# Nanobody mutations against a Rhodobacterales SH3 domain-containing protein

Target, an SH3 domain-containing protein from Rhodobacterales: MRITAAMVFLMLAGPVQAQRLAVPVDTSCPADSQAACAGAATVTGLNPQGDGFLAIRTGPGTRYKVIGKLYNGDEVTTYRSHGEWQAVRGRGVTGWVHGRWLDNHRP

Starting nanobody, numbered sequentially along its chain: EVQLQASGGGLVQAGGSLRLSCAASRSISSMSYMGWYRQAPGKQRELVASIIGSDRTNYPDSVKGRFAISRDNAENTVYLQMNSLKPEDTAVYYCNTVLGDDEEFWGQGTQVTVSS

Modelled complex:
């Protein structure tokens, strides 16, 4: 069943699949540097003895599927927020995280 | 599972002070996030103070400079010092913690009433 390993290679070697978001993130940024342009933030404060990660989800809420993970010290691009949830891009994944774990917000 | 108990509410005149306590059923030293929230009748629950670790605090503008959150890990207790109280601070106050990144545990509330 070495062909099964080749099938695994096909799955791993496939293009980076854009995760389909339940709630889309608008990542556009007009060339004129409008105030609504993307910002930056740092992931901080996660308990390293717990799960140790911040879930990136398909939408702004815990009911939405997890599609990625972030860790203390990770830098993210920030987009618009929805309540306590922040649209971000980090570690190559675009989605929604709980904003309580973001600090050092910058334009 | 974490059980939280908020206490210390009461009736106070405008300009007065109260200190709320949130006692935890287990050690809070491993709980990174602790928060205080309030809810007035007919309004959404809102954050009024949070602390991450020993000293990363956050406050909305409506209470900044008047409220102070602190934690005492030896007592398993988080405090909310409320100064210069206003009638609009009247609400039920709740504390919470989060395990991992999103598993929330909430205490029962304590009523704060500020008379003019």
């Amino acid at each position: 069943m070495r062909i099964t390993a080749a099938m695994v290679f096909l799955m791993l070697a496939g293009p980076v699949q854009a995760q389909r978001l339940a709630v889309p993130v608008d990542t556009s940024c007009p060339a004129d540097s409008q105030a609504a342009c993307a910002g930056a933030a740092t992931v901080t404060g996660l308990n390293p003895q717990g799960d140790g990660f911040l879930a990136i989800r398909t939408g702004p809420g815990t009911r939405y599927k997890v599609i990625g993970k972030l860790y203390n010290g990770d830098e993210v691009t920030t987009y618009r927020s929805h309540g306590e949830w922040q649209a971000v891009r980090g570690r190559g994944v675009t989605g929604w995280v709980h904003g309580r774990w973001l600090d050092n917000h910058r334009p | 599972e974490v059980q939280l108990q908020a206490s210390g509410g009461g009736l106070v005149q405008a300009g007065g002070s109260l200190r709320l306590s949130c006692a935890a059923s287990r050690s809070i030293s491993s709980m990174s996030y602790m928060g205080w929230y309030r809810q007035a009748p007919g309004k959404q629950r809102e954050l009024v103070a949070s602390i991450i670790g020993s000293d990363r605090t956050n406050y909305p503008d409506s209470v900044k400079g008047r409220f102070a959150i602190s934690r005492d890990n030896a007592e398993n207790t988080v405090y909310l010092q409320m100064n210069s109280l206003k009638p609009e601070d009247t609400a039920v106050y709740y504390c919470n913690t989060v395990l991992g990144d999103d598993e929330e545990f909430w205490g029962q509330g304590t009523q704060v009433t500020v008379s003019s």

All structures and outcomes are computed rather than measured, with each effect judged by comparing predicted interfaces.

## Around the target's G45 and W101

Round 1. What do Y33P in the binder's CDR1 and D101G in its CDR3 do together?

Result: The variant ranks lower than the start, which remains the working design. Binder Y33 rests against target R100 and W101, while binder D101 touches target L54 and hydrogen-bonds to A55, R100 and W101. The variant has no reliable pose, and either side-chain loss could be responsible.

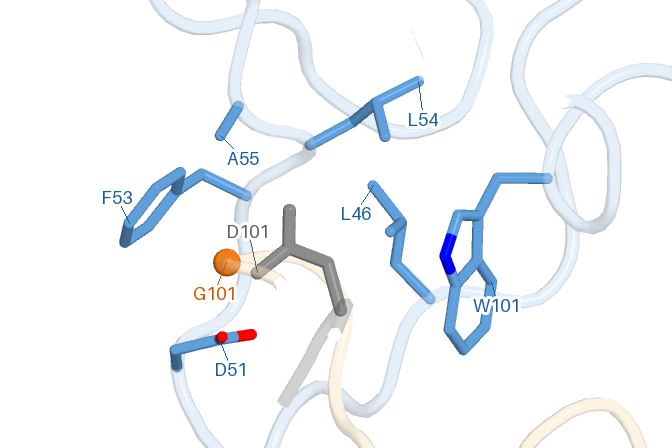
D101G near target L54, A55 and W101, with the old side chain gray, the new one orange and target residues blue. Only one of the repeated predictions is pictured each time, with dashes for its possible hydrogen bonds; the text counts only contacts that most of the models share.

Round 2. How does G53S in the binder's CDR2 fare?

Result: Computed binding drops sharply. The glycine makes no consistent target contact, yet the serine variant cannot be placed confidently. Contacts do not explain this; the loop may need a backbone shape that glycine adopts most easily.

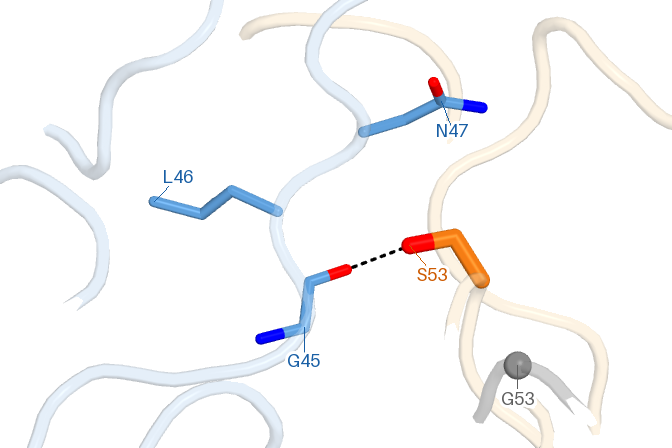
G53S near target G45, L46 and N47.

Round 3. What happens with D101Q in the binder?

Result: It is predicted to improve binding and becomes the working design. The glutamine trades the aspartate's contacts for packing on target F53 and a hydrogen bond from its own backbone to target R57. Binder S30 and S32 lose contacts with target N47. A longer, neutral side chain may suit the aromatic F53 better than a short, charged one.

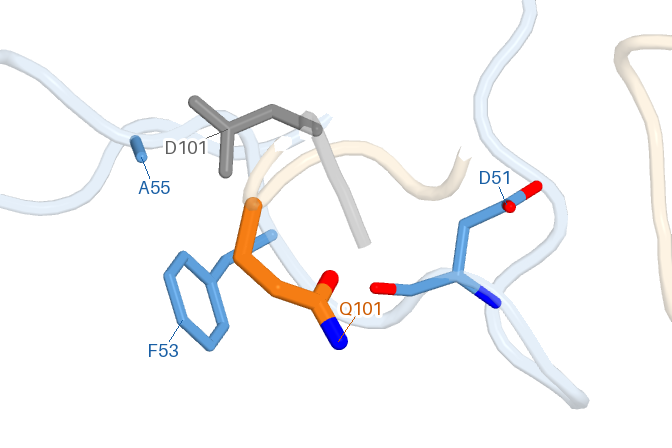
D101Q near target D51, F53 and A55, with the old binder laid onto the new pose.

Round 4. What follows from M31I in the binder's CDR1 plus I52L in CDR2?

Result: The pair ranks far lower. Binder M31 only grazes target N47, whereas I52 lies against target G45, R100 and W101. Both mutations preserve hydrophobicity but alter branching, so shape may matter, though no trustworthy pose emerges to show how.

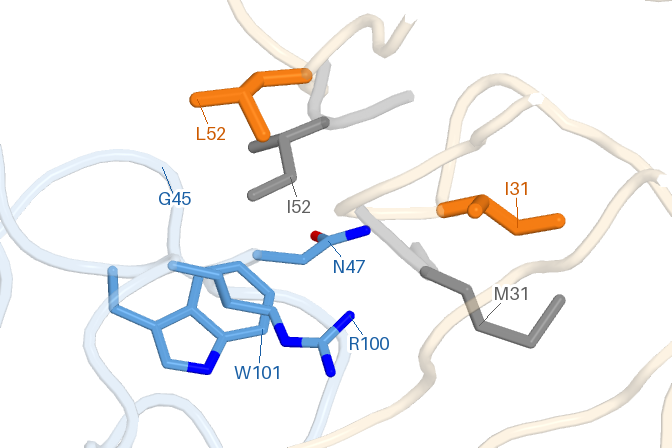
I52L and M31I near target G45, N47, R100 and W101.

Round 5. How does the binder respond to I52D, L99R and Q101F?

Result: Computed binding falls steeply. Binder position 52 acquires a charge where it packed on target W101, position 99 acquires one beside target D51 and W101, and position 101 gains a ring near target F53. The pose becomes uncertain, and the three effects cannot be separated.

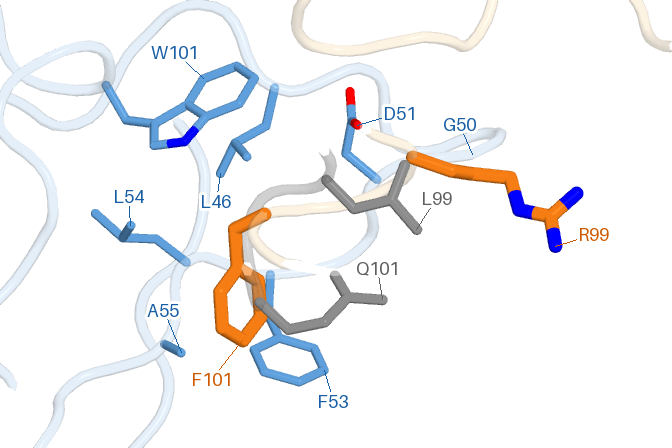
Q101F and L99R near target D51, F53 and W101, with the variant laid onto the earlier pose.

Round 6. What does G53S do in a binder that now carries Q101?

Result: Again it ranks far lower. As before, binder G53 has no stable contact to lose and the variant lacks a dependable pose, consistent with a need for glycine's flexibility or small size.

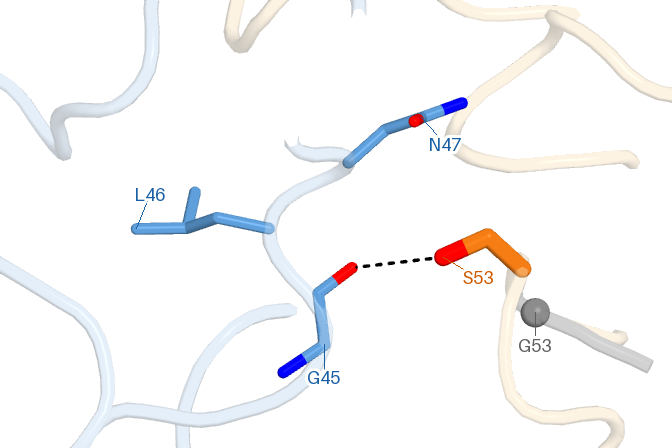
G53S beside target G45, L46 and N47.

Round 7. What about Y33D with Q101Y in the binder?

Result: They are predicted to impair binding greatly. The binder loses its ring against target R100 and W101, and the glutamine on target F53 becomes bulkier. With no convincing pose, neither mutation can be singled out.

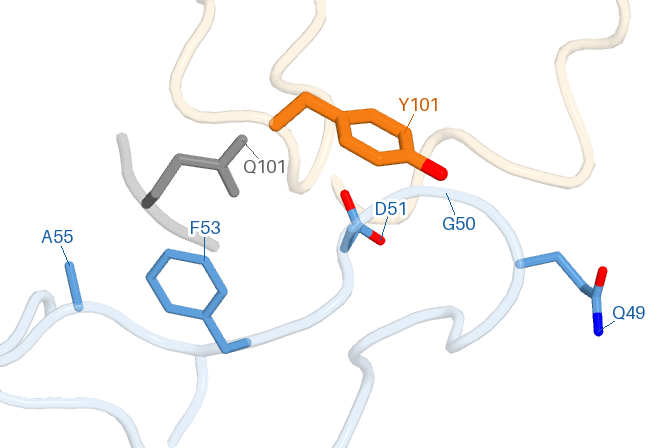
Q101Y near target D51, F53 and A55, with the variant laid onto the earlier pose.

## CDR3 and CDR1

Round 8. How do two tyrosines in the binder's CDR3, G100Y and D102Y, fare?

Result: The variant ranks much lower. Binder G100 shares a backbone hydrogen bond with target A55, and binder D102 forms a salt bridge with target R57. The rings may crowd that close approach, and the acidic charge is gone, but the modelled complex is too uncertain to tell which matters.

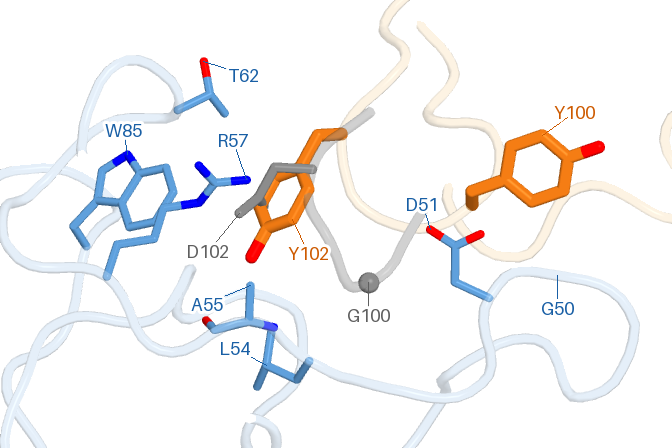
D102Y and G100Y near target A55, R57, T62 and W85.

Round 9. What is the effect of binder mutations S32G and D102E?

Result: Computed binding goes up, and both join the working design. Binder E102 keeps the packing on target T62 and W85, adds H98, hydrogen-bonds to W101 and moves its salt bridge from R57 to R100. Binder G32 gives up the serine's hydrogen bonds to target G45 and D51, and binder V98 leaves target R100. Glutamate's extra reach plausibly helps, although neither mutation is tested alone.

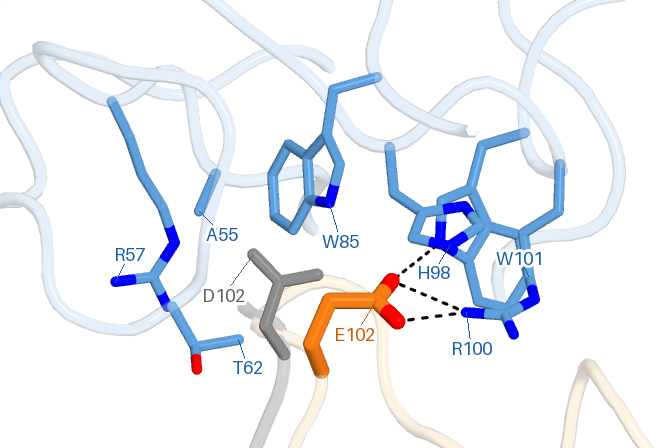
D102E among target R57, T62, W85, H98, R100 and W101.

Round 10. What does G32Y do in the binder?

Result: It ranks far lower. The glycine only brushes the target, while the tyrosine packs along target G45, L46, N47 and P48, and the pose shifts. Binder V98, Q101 and E104 gain contacts, but binder Y33 leaves target W101, I52 leaves target R100, and G100 loses its bond to target A55. The added bulk seems to displace more valuable interactions.

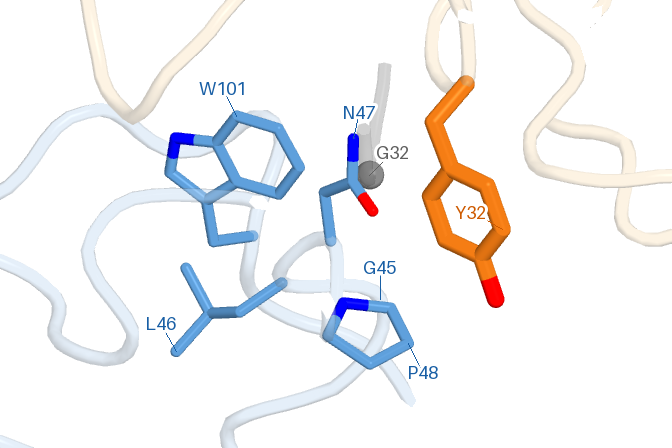
G32Y beside target G45 through P48 and W101.

Round 11. How does the binder fare with Y33R?

Result: A large drop in binding is predicted, with no settled pose. The tyrosine packs on target R100 and W101, so arginine removes an aromatic surface and may also repel R100.

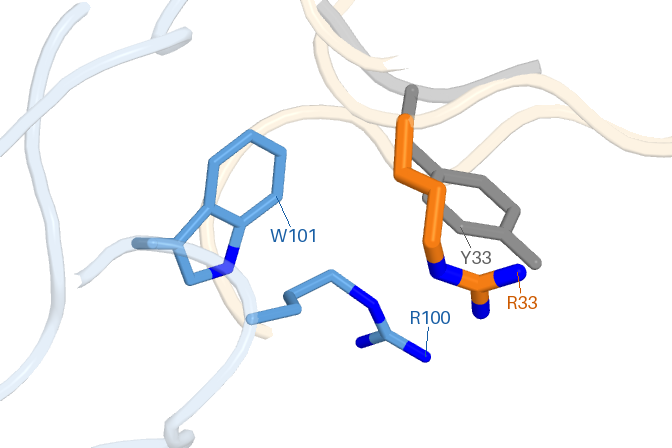
Y33R near target R100 and W101, with the variant laid onto the earlier pose.

Round 12. What does I52L do alone in the binder's neighbouring CDR2?

Result: Computed binding goes down sharply. The isoleucine contacts target G45, R100 and W101, while the leucine variant cannot be positioned reliably. With these surrounding residues, moving a branch point apparently disturbs the fit.

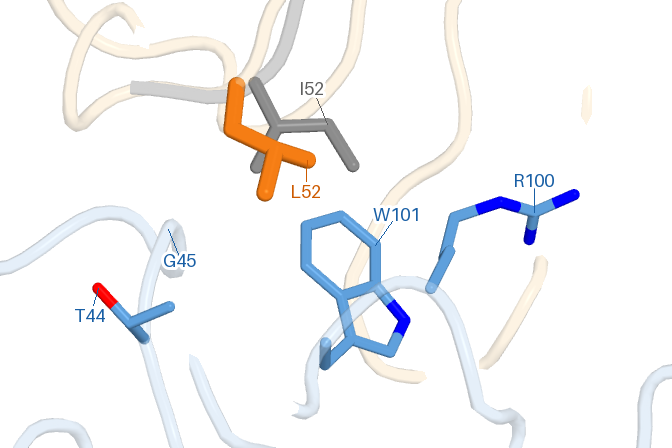
I52L near target T44, G45, R100 and W101.

Round 13. What happens with G100S in the binder's CDR3?

Result: It ranks lower. The backbone bond to target A55 gives way to glancing contacts with target L46, D51, G52, F53 and W101, and binder Q101 loses its bond to target R57. Even a small side chain seems to hinder the loop's close approach.

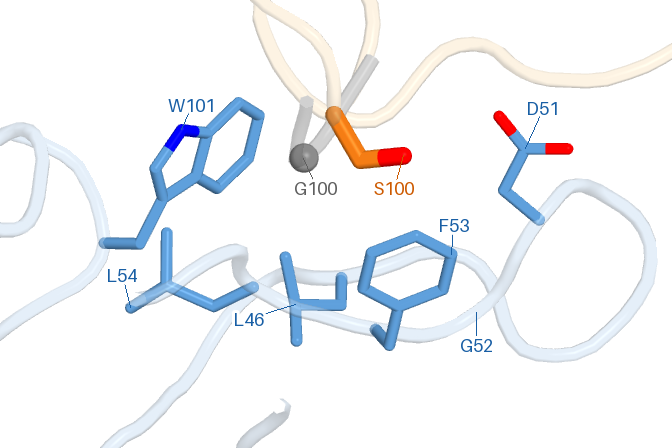
G100S near target L46, D51, F53 and W101.

Round 14. What does S30L in the binder's CDR1 do?

Result: Computed binding is about unchanged, and the working design keeps serine. Binder S30's backbone bond to target N47, present again in the working design, disappears, and the leucine finds no lasting partner. Binder M31 gains packing on target P48, perhaps compensating.

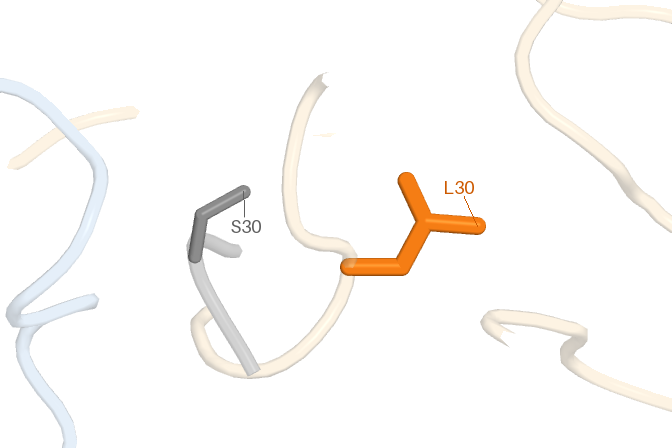
S30L, with the old binder laid onto the new pose and no target residue close enough to draw.

Round 15. What about Y33L in the binder?

Result: It ranks far lower and yields no credible pose. Leucine is hydrophobic but lacks a flat ring to lay against target R100 and W101. Together with Y33R, this suggests that the ring itself matters.

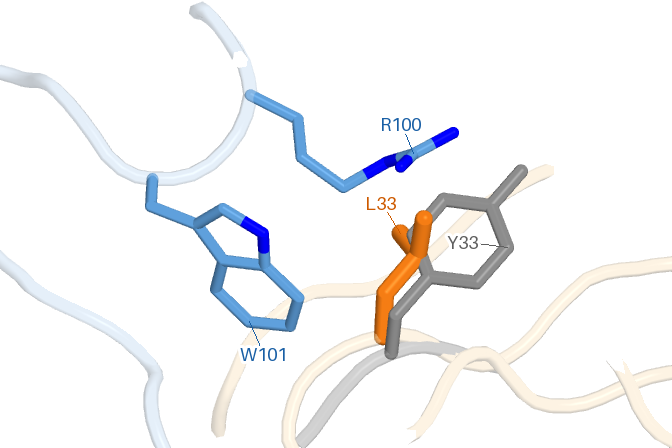
Y33L near target R100 and W101, with the variant laid onto the earlier pose.

## CDR2 and its neighbouring loops

Round 16. How do S29F, G53L and R56L act together in the binder?

Result: They are predicted to impair binding severely, leaving the pose unresolved. Binder S29 and G53 lightly touch target Q49 and G45, respectively. Binder R56 hydrogen-bonds to target T44 and the R100 backbone and forms a salt bridge with D103, none of which a leucine side chain can do. Losing G53 could also account for the drop.

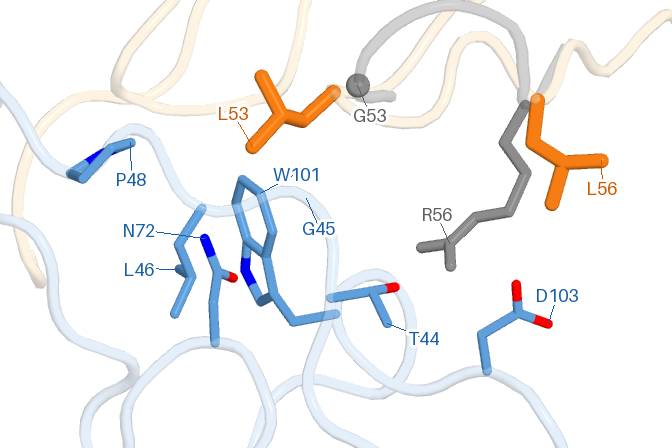
R56L and G53L near target T44, G45 and D103, with the variant laid onto the earlier pose.

Round 17. What comes of binder mutations G32L, G53D and E102P?

Result: The variant ranks much lower and has no dependable pose. Two binder glycines near target G45 gain side chains, while proline removes the salt bridge to target R100 and restricts the CDR3 backbone. Any of these could contribute.

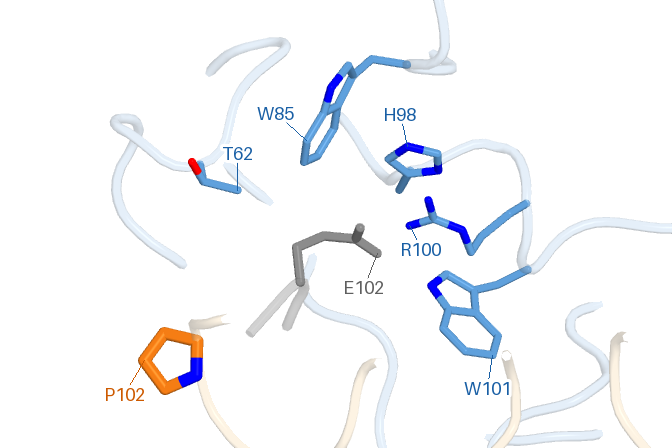
E102P near target W85, H98, R100 and W101, with the variant laid onto the earlier pose.

Round 18. What do I52L, S54N and L99N do together in the binder?

Result: The combination ranks higher and becomes the working design. Binder L52 keeps only target W101 of the isoleucine's partners, but binder N54 packs on target G45, where serine had no regular contact, and binder G53 gains a backbone bond to G45. Binder N99 gives up packing on target D51 and just grazes W101, while binder Q101 adds a bond to the target F53 backbone. Since I52L alone ranks far lower, one or both asparagines appear to provide a setting that accommodates it.

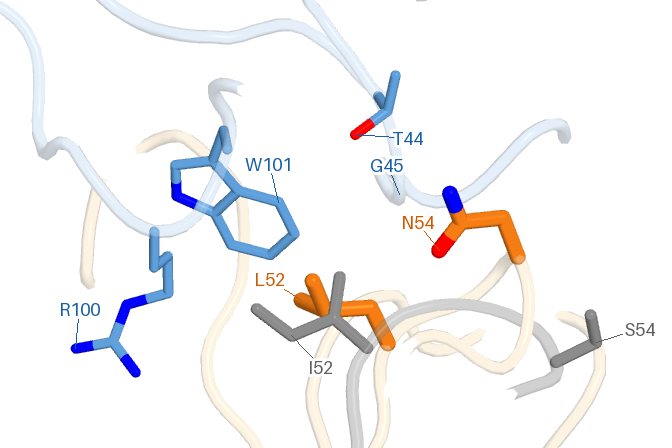
I52L and S54N near target T44, G45, R100 and W101.

## What this target wants

The best design carries S32G, I52L, S54N, L99N, D101Q and D102E. It ranks far above the start, and its predicted interface is confident.

Its sequence: EVQLQASGGGLVQAGGSLRLSCAASRSISSMGYMGWYRQAPGKQRELVASILGNDRTNYPDSVKGRFAISRDNAENTVYLQMNSLKPEDTAVYYCNTVNGQEEEFWGQGTQVTVSS

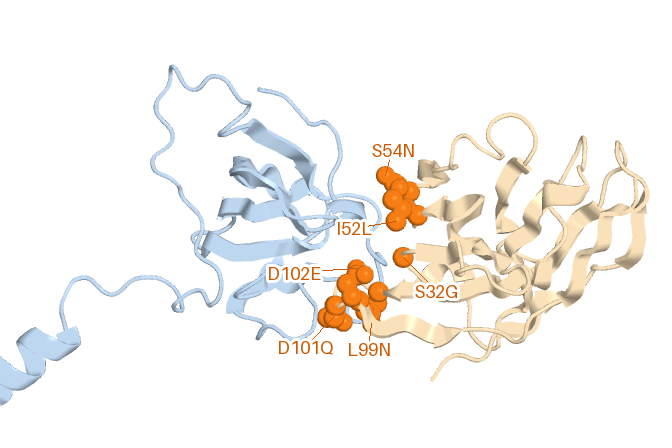
The final complex, with the target pale blue, the binder pale orange and side chains that differ from the start as orange spheres.

The predictions favor a binder that surrounds target R100 and W101 with tyrosine at 33, a branched hydrophobic residue at 52 and glutamate at 102. Leucine at 52 is favored only in the design that also has N54 and N99. Neutral glutamine at binder position 101 suits target F53. Binder R56 links target T44, R100 and D103, though its contribution is never isolated.

They also favor glycine at binder positions 53 and 100, whose backbones bond to target G45 and A55, and a small residue at 32. Position 30 tolerates leucine. Avoid removing the ring at 33, adding side chains at 53 or 100, or adding bulk at 32, where new contacts come at the expense of those at the centre of the interface.